Researcher: The target is a cupin domain protein: MSAEQANLFHEAPINPDREFQEKLIGNSGFTLERIVSHGHRTPDGEWYTSDDEEWVTVLAGSATLQLENRKEPYELKAGDYLTIPANTRHRVEWTDETCDTVWLALHVRGQS

The starting nanobody is: QVQLVESGGGLVQTGGSLRLSCAASGRTSSINAMGWFRQAPGKEREFVSSIRTDISFKFYANSVKGRFTISRDNAKNTVYLQMNSLKAEDTAVYYCAAFTEPFTVYSSPSDVDYWGQGTQVTVSS

Structure prediction before any mutation:
Amino acid sequence: MSAEQANLFHEAPINPDREFQEKLIGNSGFTLERIVSHGHRTPDGEWYTSDDEEWVTVLAGSATLQLENRKEPYELKAGDYLTIPANTRHRVEWTDETCDTVWLALHVRGQS
Amino acid sequence: QVQLVESGGGLVQTGGSLRLSCAASGRTSSINAMGWFRQAPGKEREFVSSIRTDISFKFYANSVKGRFTISRDNAKNTVYLQMNSLKAEDTAVYYCAAFTEPFTVYSSPSDVDYWGQGTQVTVSS
């Protein structure tokens, strides 16, 4: 294996119905993924949760993320990040419809 | 090239619990998520819950959150749905589903590539 250069802002395939997702690196302790949204949001009446802690940042664009245990959503713009504790239900309420939103999400396994 | 086999359905009284299992076989390395849908008589098949196979990222319909828990046995390519506090409205045929495309959301029946045969869950008073 040799080192390979890449760029987090590389072009993603355009799909109006779903976000682009790719795994960047990971092992048994963590997974790092890049996500690109363009107006995508969590379907109505659905929630996400994970046994893992999630550190998520917006590198470009903007989004709104709602935690179930908080009345007001988080508004995230480029450079903002949020650490979502394990077993915290959340959803993406909105992503910018005029540009790509580039996310970087780190999923960290708890003790095993 | 993927086969899904459900088990664990049955008859249970309101407030009771059941645990469904779905074992995947065949080309299981192509599976990015597995989950459960249900269909009551006269209704469309609806999303219940799903889980990614690479990380423990889970998806729940609002109607089951807090009552149902999805989990996966990594070594066995098997997903489980623990159903607690069952209500009459939970009566349905439950279908295991597998998704082979990499998505960030795994809740649409149109995205499902493989379905199981279904297992009946009946909740009676």
């Amino acid at each position: 294996m040799s080192a390979e250069q890449a760029n987090l802002f590389h072009e993603a395939p355009i799909n109006p119905d779903r976000e682009f997702q790719e795994k960047l690196i990971g092992n048994s302790g963590f997974t790092l993924e890049r996500i690109v949204s363009h107006g995508h949001r969590t379907p109505d009446g659905e929630w996400y949760t994970s046994d893992d802690e999630e550190w998520v940042t917006v590198l470009a664009g903007s989004a709104t993320l709602q935690l179930e245990n908080r009345k007001e959503p988080y508004e995230l713009k480029a450079g903002d990040y949020l650490t979502i504790p394990a077993n915290t239900r959340h959803r993406v309420e909105w992503t910018d419809e005029t540009c790509d939103t580039v996310w970087l999400a780190l999923h960290v396994r708890g003790q095993s | 090239q993927v086969q899904l086999v459900e088990s664990g359905g049955g008859l249970v009284q309101t407030g009771g619990s059941l645990r469904l299992s779905c074992a995947a076989s065949g080309r299981t390395s192509s599976i990015n998520a597995m989950g459960w849908f249900r269909q009551a008589p006269g209704k469309e098949r609806e999303f219940v819950s799903s889980i990614r196979t690479d990380i423990s990222f889970k998806f729940y319909a609002n109607s089951v959150k807090g009552r149902f828990t999805i989990s996966r046995d990594n070594a066995k390519n098997t997903v489980y749905l623990q159903m607690n506090s069952l209500k009459a409205e939970d009566t349905a045929v439950y279908y295991c589903a597998a998704f082979t495309e990499p998505f960030t959301v795994y809740s649409s029946p149109s995205d499902v590539d493989y379905w199981g045969q279904g297992t009946q869950v009946t909740v009676s008073s």

Modeller: All structures and effects on binding here are computed predictions, not measurements.

Researcher: With residues numbered sequentially along each chain, the first mutant carries V105I, S107Q and D111S in the binder's CDR3. On the target, Val105 packs against Pro43 and Tyr48, Ser107 hydrogen-bonds to Glu46, and Asp111 forms a salt bridge with Arg18. Gain, loss or neutral?

Modeller: A large predicted loss. No reliable pose emerges, so the contacts cannot say which edit is responsible.

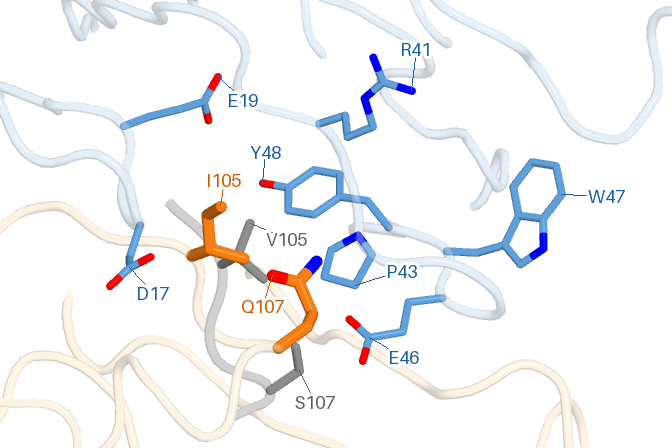
V105I and S107Q near target Pro43, Glu46 and Tyr48, with old side chains gray, new ones orange and target residues blue. Each close-up shows one of several predicted models, with close polar atoms joined by dashes; only those that persist from model to model count as bonds in the text.

Researcher: Next come K58H, F103Y and T104G. Lys58 in CDR2 pairs backbones with target Thr49 and charges with Asp51. Phe103 touches target Arg18, and Thr104 meets Glu19, Gln21 and Ile35. Does the binder stick better?

Modeller: No, predicted binding is far worse, and the pose is uncertain. Losing a salt bridge or loosening CDR3 with glycine could contribute.

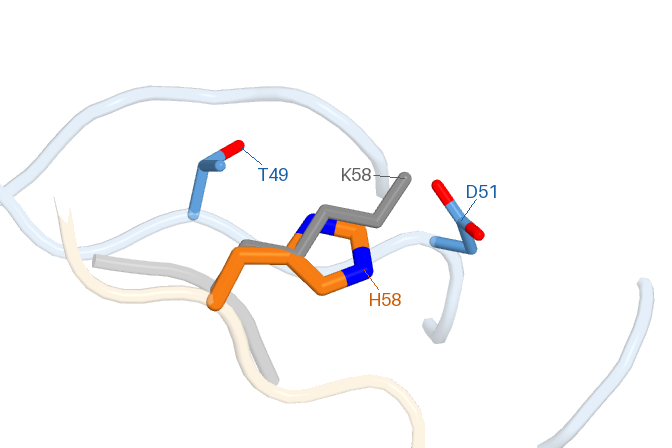
K58H beside target Thr49 and Asp51.

Researcher: Do S56H, F103W and S107H make it stickier? Ser56 hydrogen-bonds to target Ser50 and Asp51, while the other two contact Arg18 and Glu46.

Modeller: No, it is predicted to be less sticky, with no dependable placement. All three side chains grow, so crowding is possible.

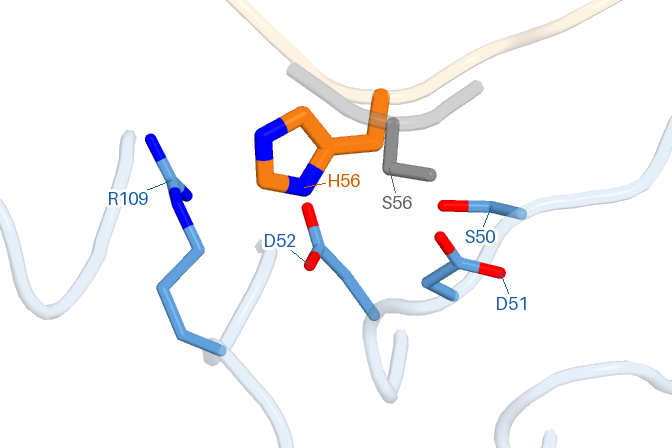
S56H near target Ser50, Asp51 and Asp52.

Researcher: How would you label T104F alone? The threonine hydrogen-bonds to target Glu19 and lies against Gln21 and Ile35.

Modeller: A predicted loss. The ring touches target Glu19, Ile35 and Tyr48, but gives up the hydrogen bond and the Gln21 contact. A small polar residue probably suits this partly polar spot better.

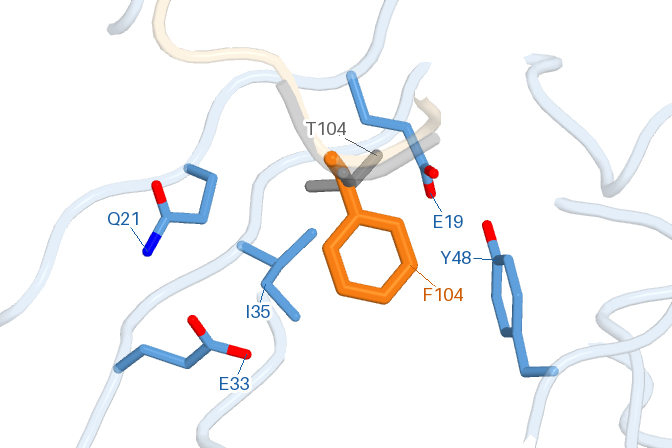
T104F among target Glu19, Gln21, Ile35 and Tyr48.

Researcher: Do F57H, K58L and D111E improve binding? Phe57 nestles among target Tyr48, Ser50, His90 and His107, and the other two form salt bridges with Asp51 and Arg18.

Modeller: No, modelled binding is worse. Without a trustworthy pose, the cause stays open. The starting sequence remains the working design.

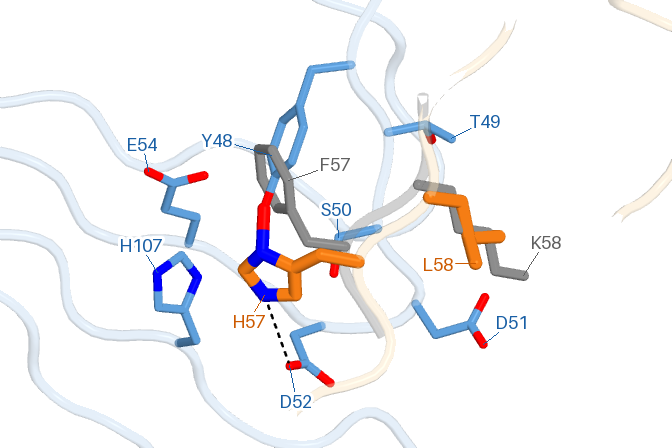
F57H and K58L near target Tyr48, Asp51 and His107.

Researcher: Is it stickier with T53V, F103Y and V105E? Thr53 has no lasting target contact, Phe103 rests on target Arg18, and Val105 on Pro43 and Tyr48.

Modeller: Yes, stickier in the prediction, and this becomes the working design. Tyr103 adds target Phe20, and Glu105 hydrogen-bonds to target His40, Thr42 and Tyr48, despite the like charge of nearby Glu19. Binder Pro102 and Thr104 gain backbone bonds to target Gln21 and Glu19, while Val53 still makes no steady contact. CDR3 seems better seated, though no single edit can take the credit.

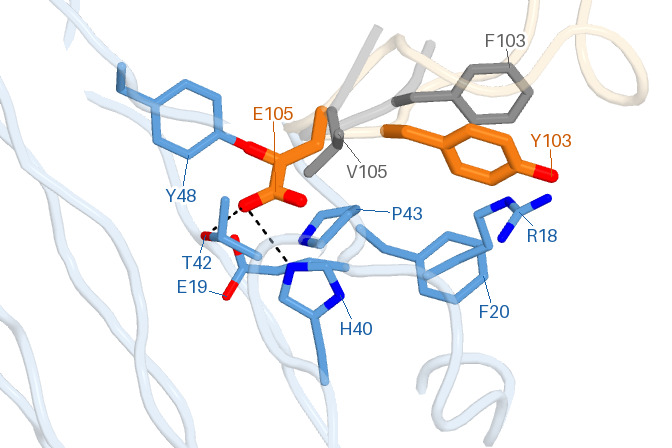
V105E and F103Y with target Arg18, Phe20, His40, Thr42 and Tyr48.

Researcher: Now I55R, F57Y and Y103F. On the target, Ile55 touches Thr31 and His107; Phe57 touches Tyr48, Ser50 and His90; and Tyr103 touches Arg18 and Phe20. Gain, loss or neutral?

Modeller: A computed loss. Arg55 forms a salt bridge with target Glu33, Tyr57 hydrogen-bonds to Glu54, and Phe103 keeps both partners. However, binder Phe47 and Ser56 lose packing, and binder Lys65 nears the like charge of target Arg89. The new polar bonds may not repay those costs.

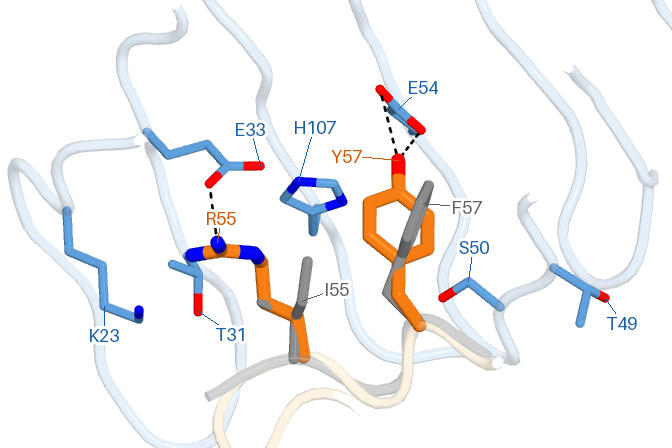
F57Y and I55R near target Thr31, Glu33, Glu54 and His107.

Researcher: Does K58M help it stick? The lysine has a backbone bond and packing with target Thr49, plus the salt bridge to Asp51.

Modeller: No, predicted binding stays roughly where it was, so the edit is not kept. Methionine preserves both Thr49 contacts without the salt bridge, suggesting that this charge matters little.

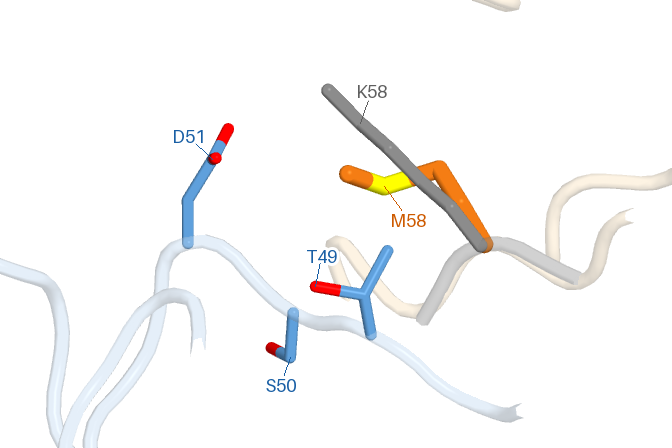
K58M beside target Thr49, Ser50 and Asp51.

Researcher: Does F57W, at the ring facing target Tyr48, Ser50 and His90, make it stickier?

Modeller: No, about equally sticky as modelled, and Phe57 stays. Tryptophan keeps target Tyr48 and trades the other two for His107. The larger ring apparently fits without adding anything.

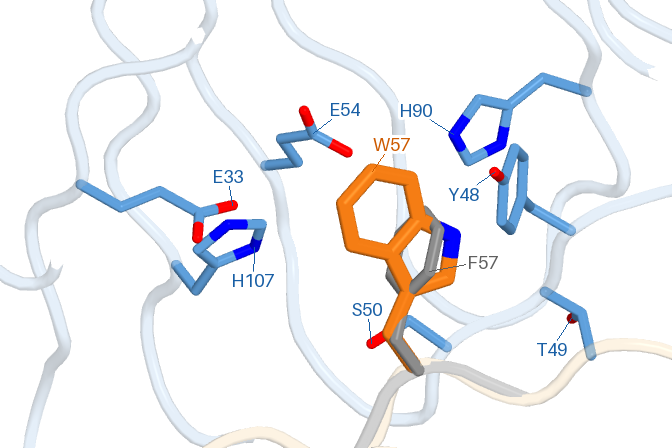
F57W among target Tyr48, Ser50, His90 and His107.

Researcher: What label goes on F57P, F59N and D111E? Both phenylalanines lean on target Tyr48, and Asp111 pairs with Arg18.

Modeller: A large predicted loss, with no convincing pose. Removing both rings may strip away packing, and proline could distort the binder strand that runs along the target, but these effects cannot be separated.

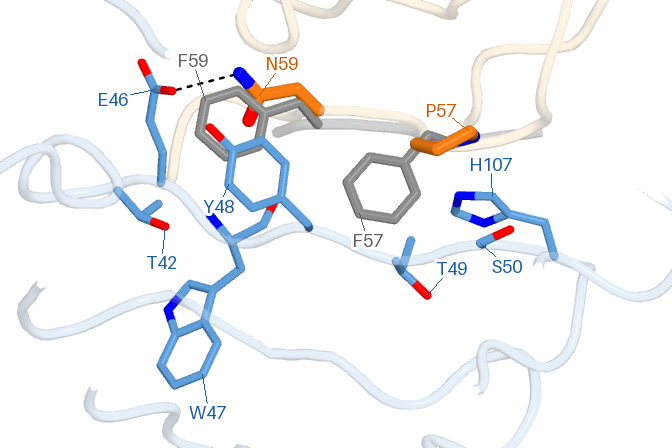
F57P and F59N near target Trp47, Tyr48 and Thr49.

Researcher: Consider F57I, K58M and E105P. Phe57 sits against target Tyr48, Ser50 and His90, Lys58 holds Thr49 and Asp51, and Glu105 bonds to His40, Thr42 and Tyr48. Does binding improve?

Modeller: Yes, predicted binding improves, and all three edits enter the working design. Ile57 touches only target His107, Met58 lies along Thr49 and Ser50, and Pro105 meets His40 and Pro43. Proline may stiffen CDR3 while removing repulsion from target Glu19, though this mutant alone cannot show that.

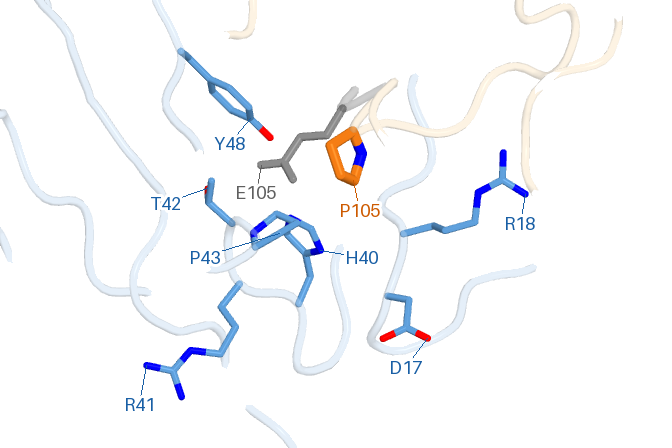
E105P near target His40, Thr42, Pro43 and Tyr48.

Researcher: Is it stickier with the reversal I57F? The isoleucine's only target partner is His107.

Modeller: Yes, it is expected to be stickier, and Phe57 is carried forward. The ring reaches target Tyr48, Ser50 and His90 as well, probably filling the site better. Since K58M alone is about neutral, this also points to Pro105 as the likely source of the previous gain.

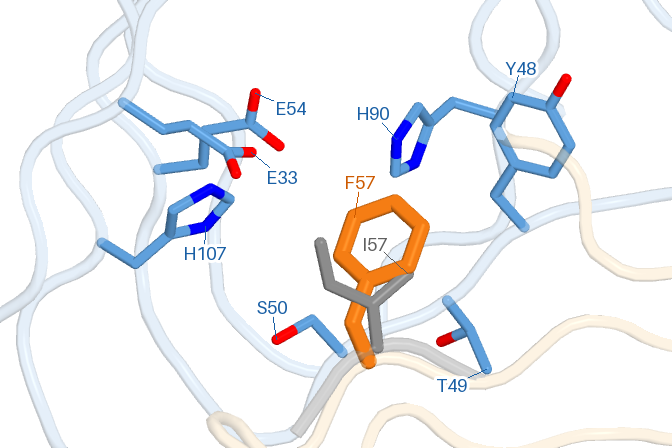
I57F among target Tyr48, Ser50, His90 and His107.

Researcher: S107K replaces the serine that hydrogen-bonds to target Glu46. Gain, loss or neutral?

Modeller: A large computed loss. Lysine makes a salt bridge with Glu46 and binder Phe59 gains contacts, but binder Phe47 leaves Glu46, Asn62 loses its backbone bond to target Gly45, and Pro105 leaves target Pro43. The long side chain seems to push its neighbours out of position.

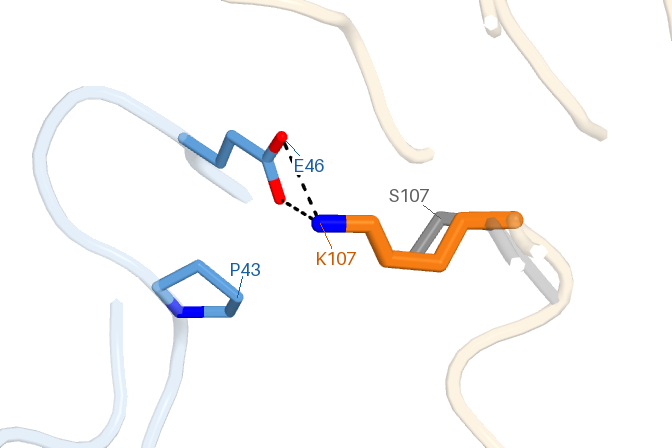
S107K beside target Pro43 and Glu46.

Researcher: Does the binder hold better with R52N? Arg52 in CDR2 forms a salt bridge with target Glu33.

Modeller: No, predicted binding is far worse. Asparagine hydrogen-bonds to target Gln21, but it is short and uncharged, and the salt bridge disappears. That charge pair appears to be an anchor.

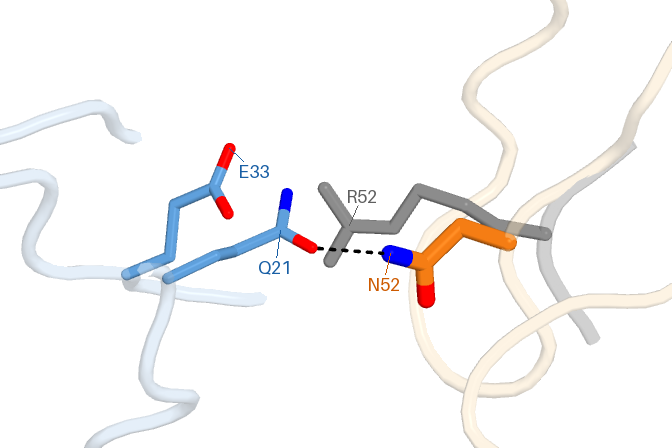
R52N with target Gln21 and Glu33.

Researcher: Does F59T make it stickier? Phe59 rests against target Tyr48.

Modeller: Yes, stickier by prediction, so it joins the working design. Threonine keeps target Tyr48 and adds Glu46. Binder Tyr103 reaches target Asn15, and Thr104 and Ser108 gain hydrogen bonds to target Glu19 and Arg18, although Phe57 retains only Tyr48. The smaller side chain may let CDR3 settle closer.

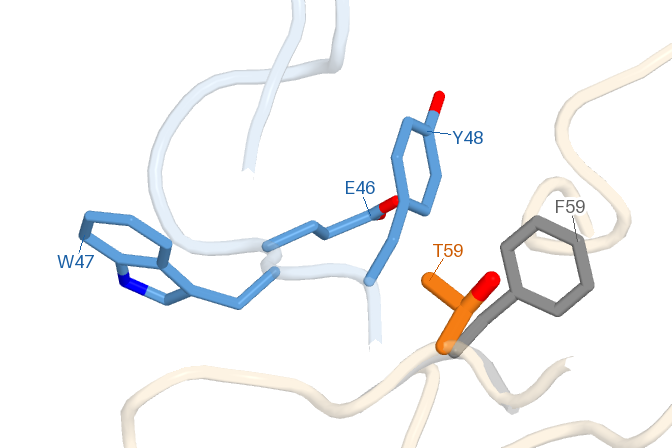
F59T near target Glu46, Trp47 and Tyr48.

Researcher: How would you label S107R? The serine still hydrogen-bonds to target Glu46.

Modeller: A large predicted loss, so Ser107 stays. Arginine touches target Pro43 and forms a salt bridge with Glu46, but binder Phe47 and Thr59 come away from Glu46, and Tyr60 loses its backbone bond to target Trp47. As with lysine, bulk probably costs more than the charge pair returns.

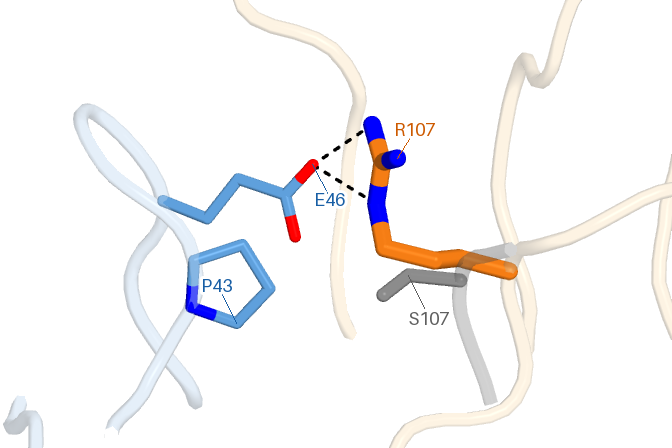
S107R beside target Pro43 and Glu46.

Researcher: Which design is best overall?

Modeller: The one carrying T53V, K58M, F59T, F103Y and V105P. It has a confidently modelled interface and is predicted to bind far better than the start: QVQLVESGGGLVQTGGSLRLSCAASGRTSSINAMGWFRQAPGKEREFVSSIRVDISFMTYANSVKGRFTISRDNAKNTVYLQMNSLKAEDTAVYYCAAFTEPYTPYSSPSDVDYWGQGTQVTVSS

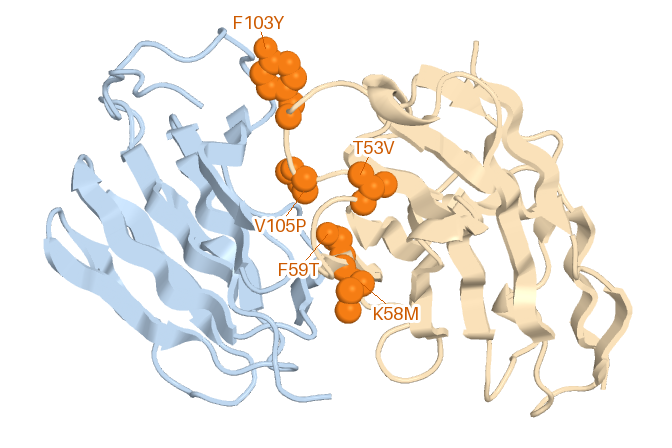
The final complex, with the target pale blue, the binder pale orange and side chains that differ from the start as orange spheres.

Researcher: What does this target want from a binder?

Modeller: The predictions favor preserving backbone pairing in two places: binder residues 56, 58, 60 and 62 along the target stretch from Gly45 to Asp51, and binder Pro102 and Thr104 against target Gln21 and Glu19.

In CDR2, they favor arginine at 52 for target Glu33, with phenylalanine at 57 and a compact threonine at 59 against target Tyr48. Tryptophan is tolerated at 57, and either lysine or methionine serves at 58. In CDR3, they favor threonine at 104, probably proline at 105, and a small serine at 107 for target Glu46. Binder Tyr103 and Asp111 both engage target Arg18, but their separate contributions, like that of Val53, are unresolved.

The predictions argue against removing the binder's Arg52, putting a bulky ring at 104, or placing a long basic residue at 107, where a new salt bridge comes at the expense of backbone bonds and packing.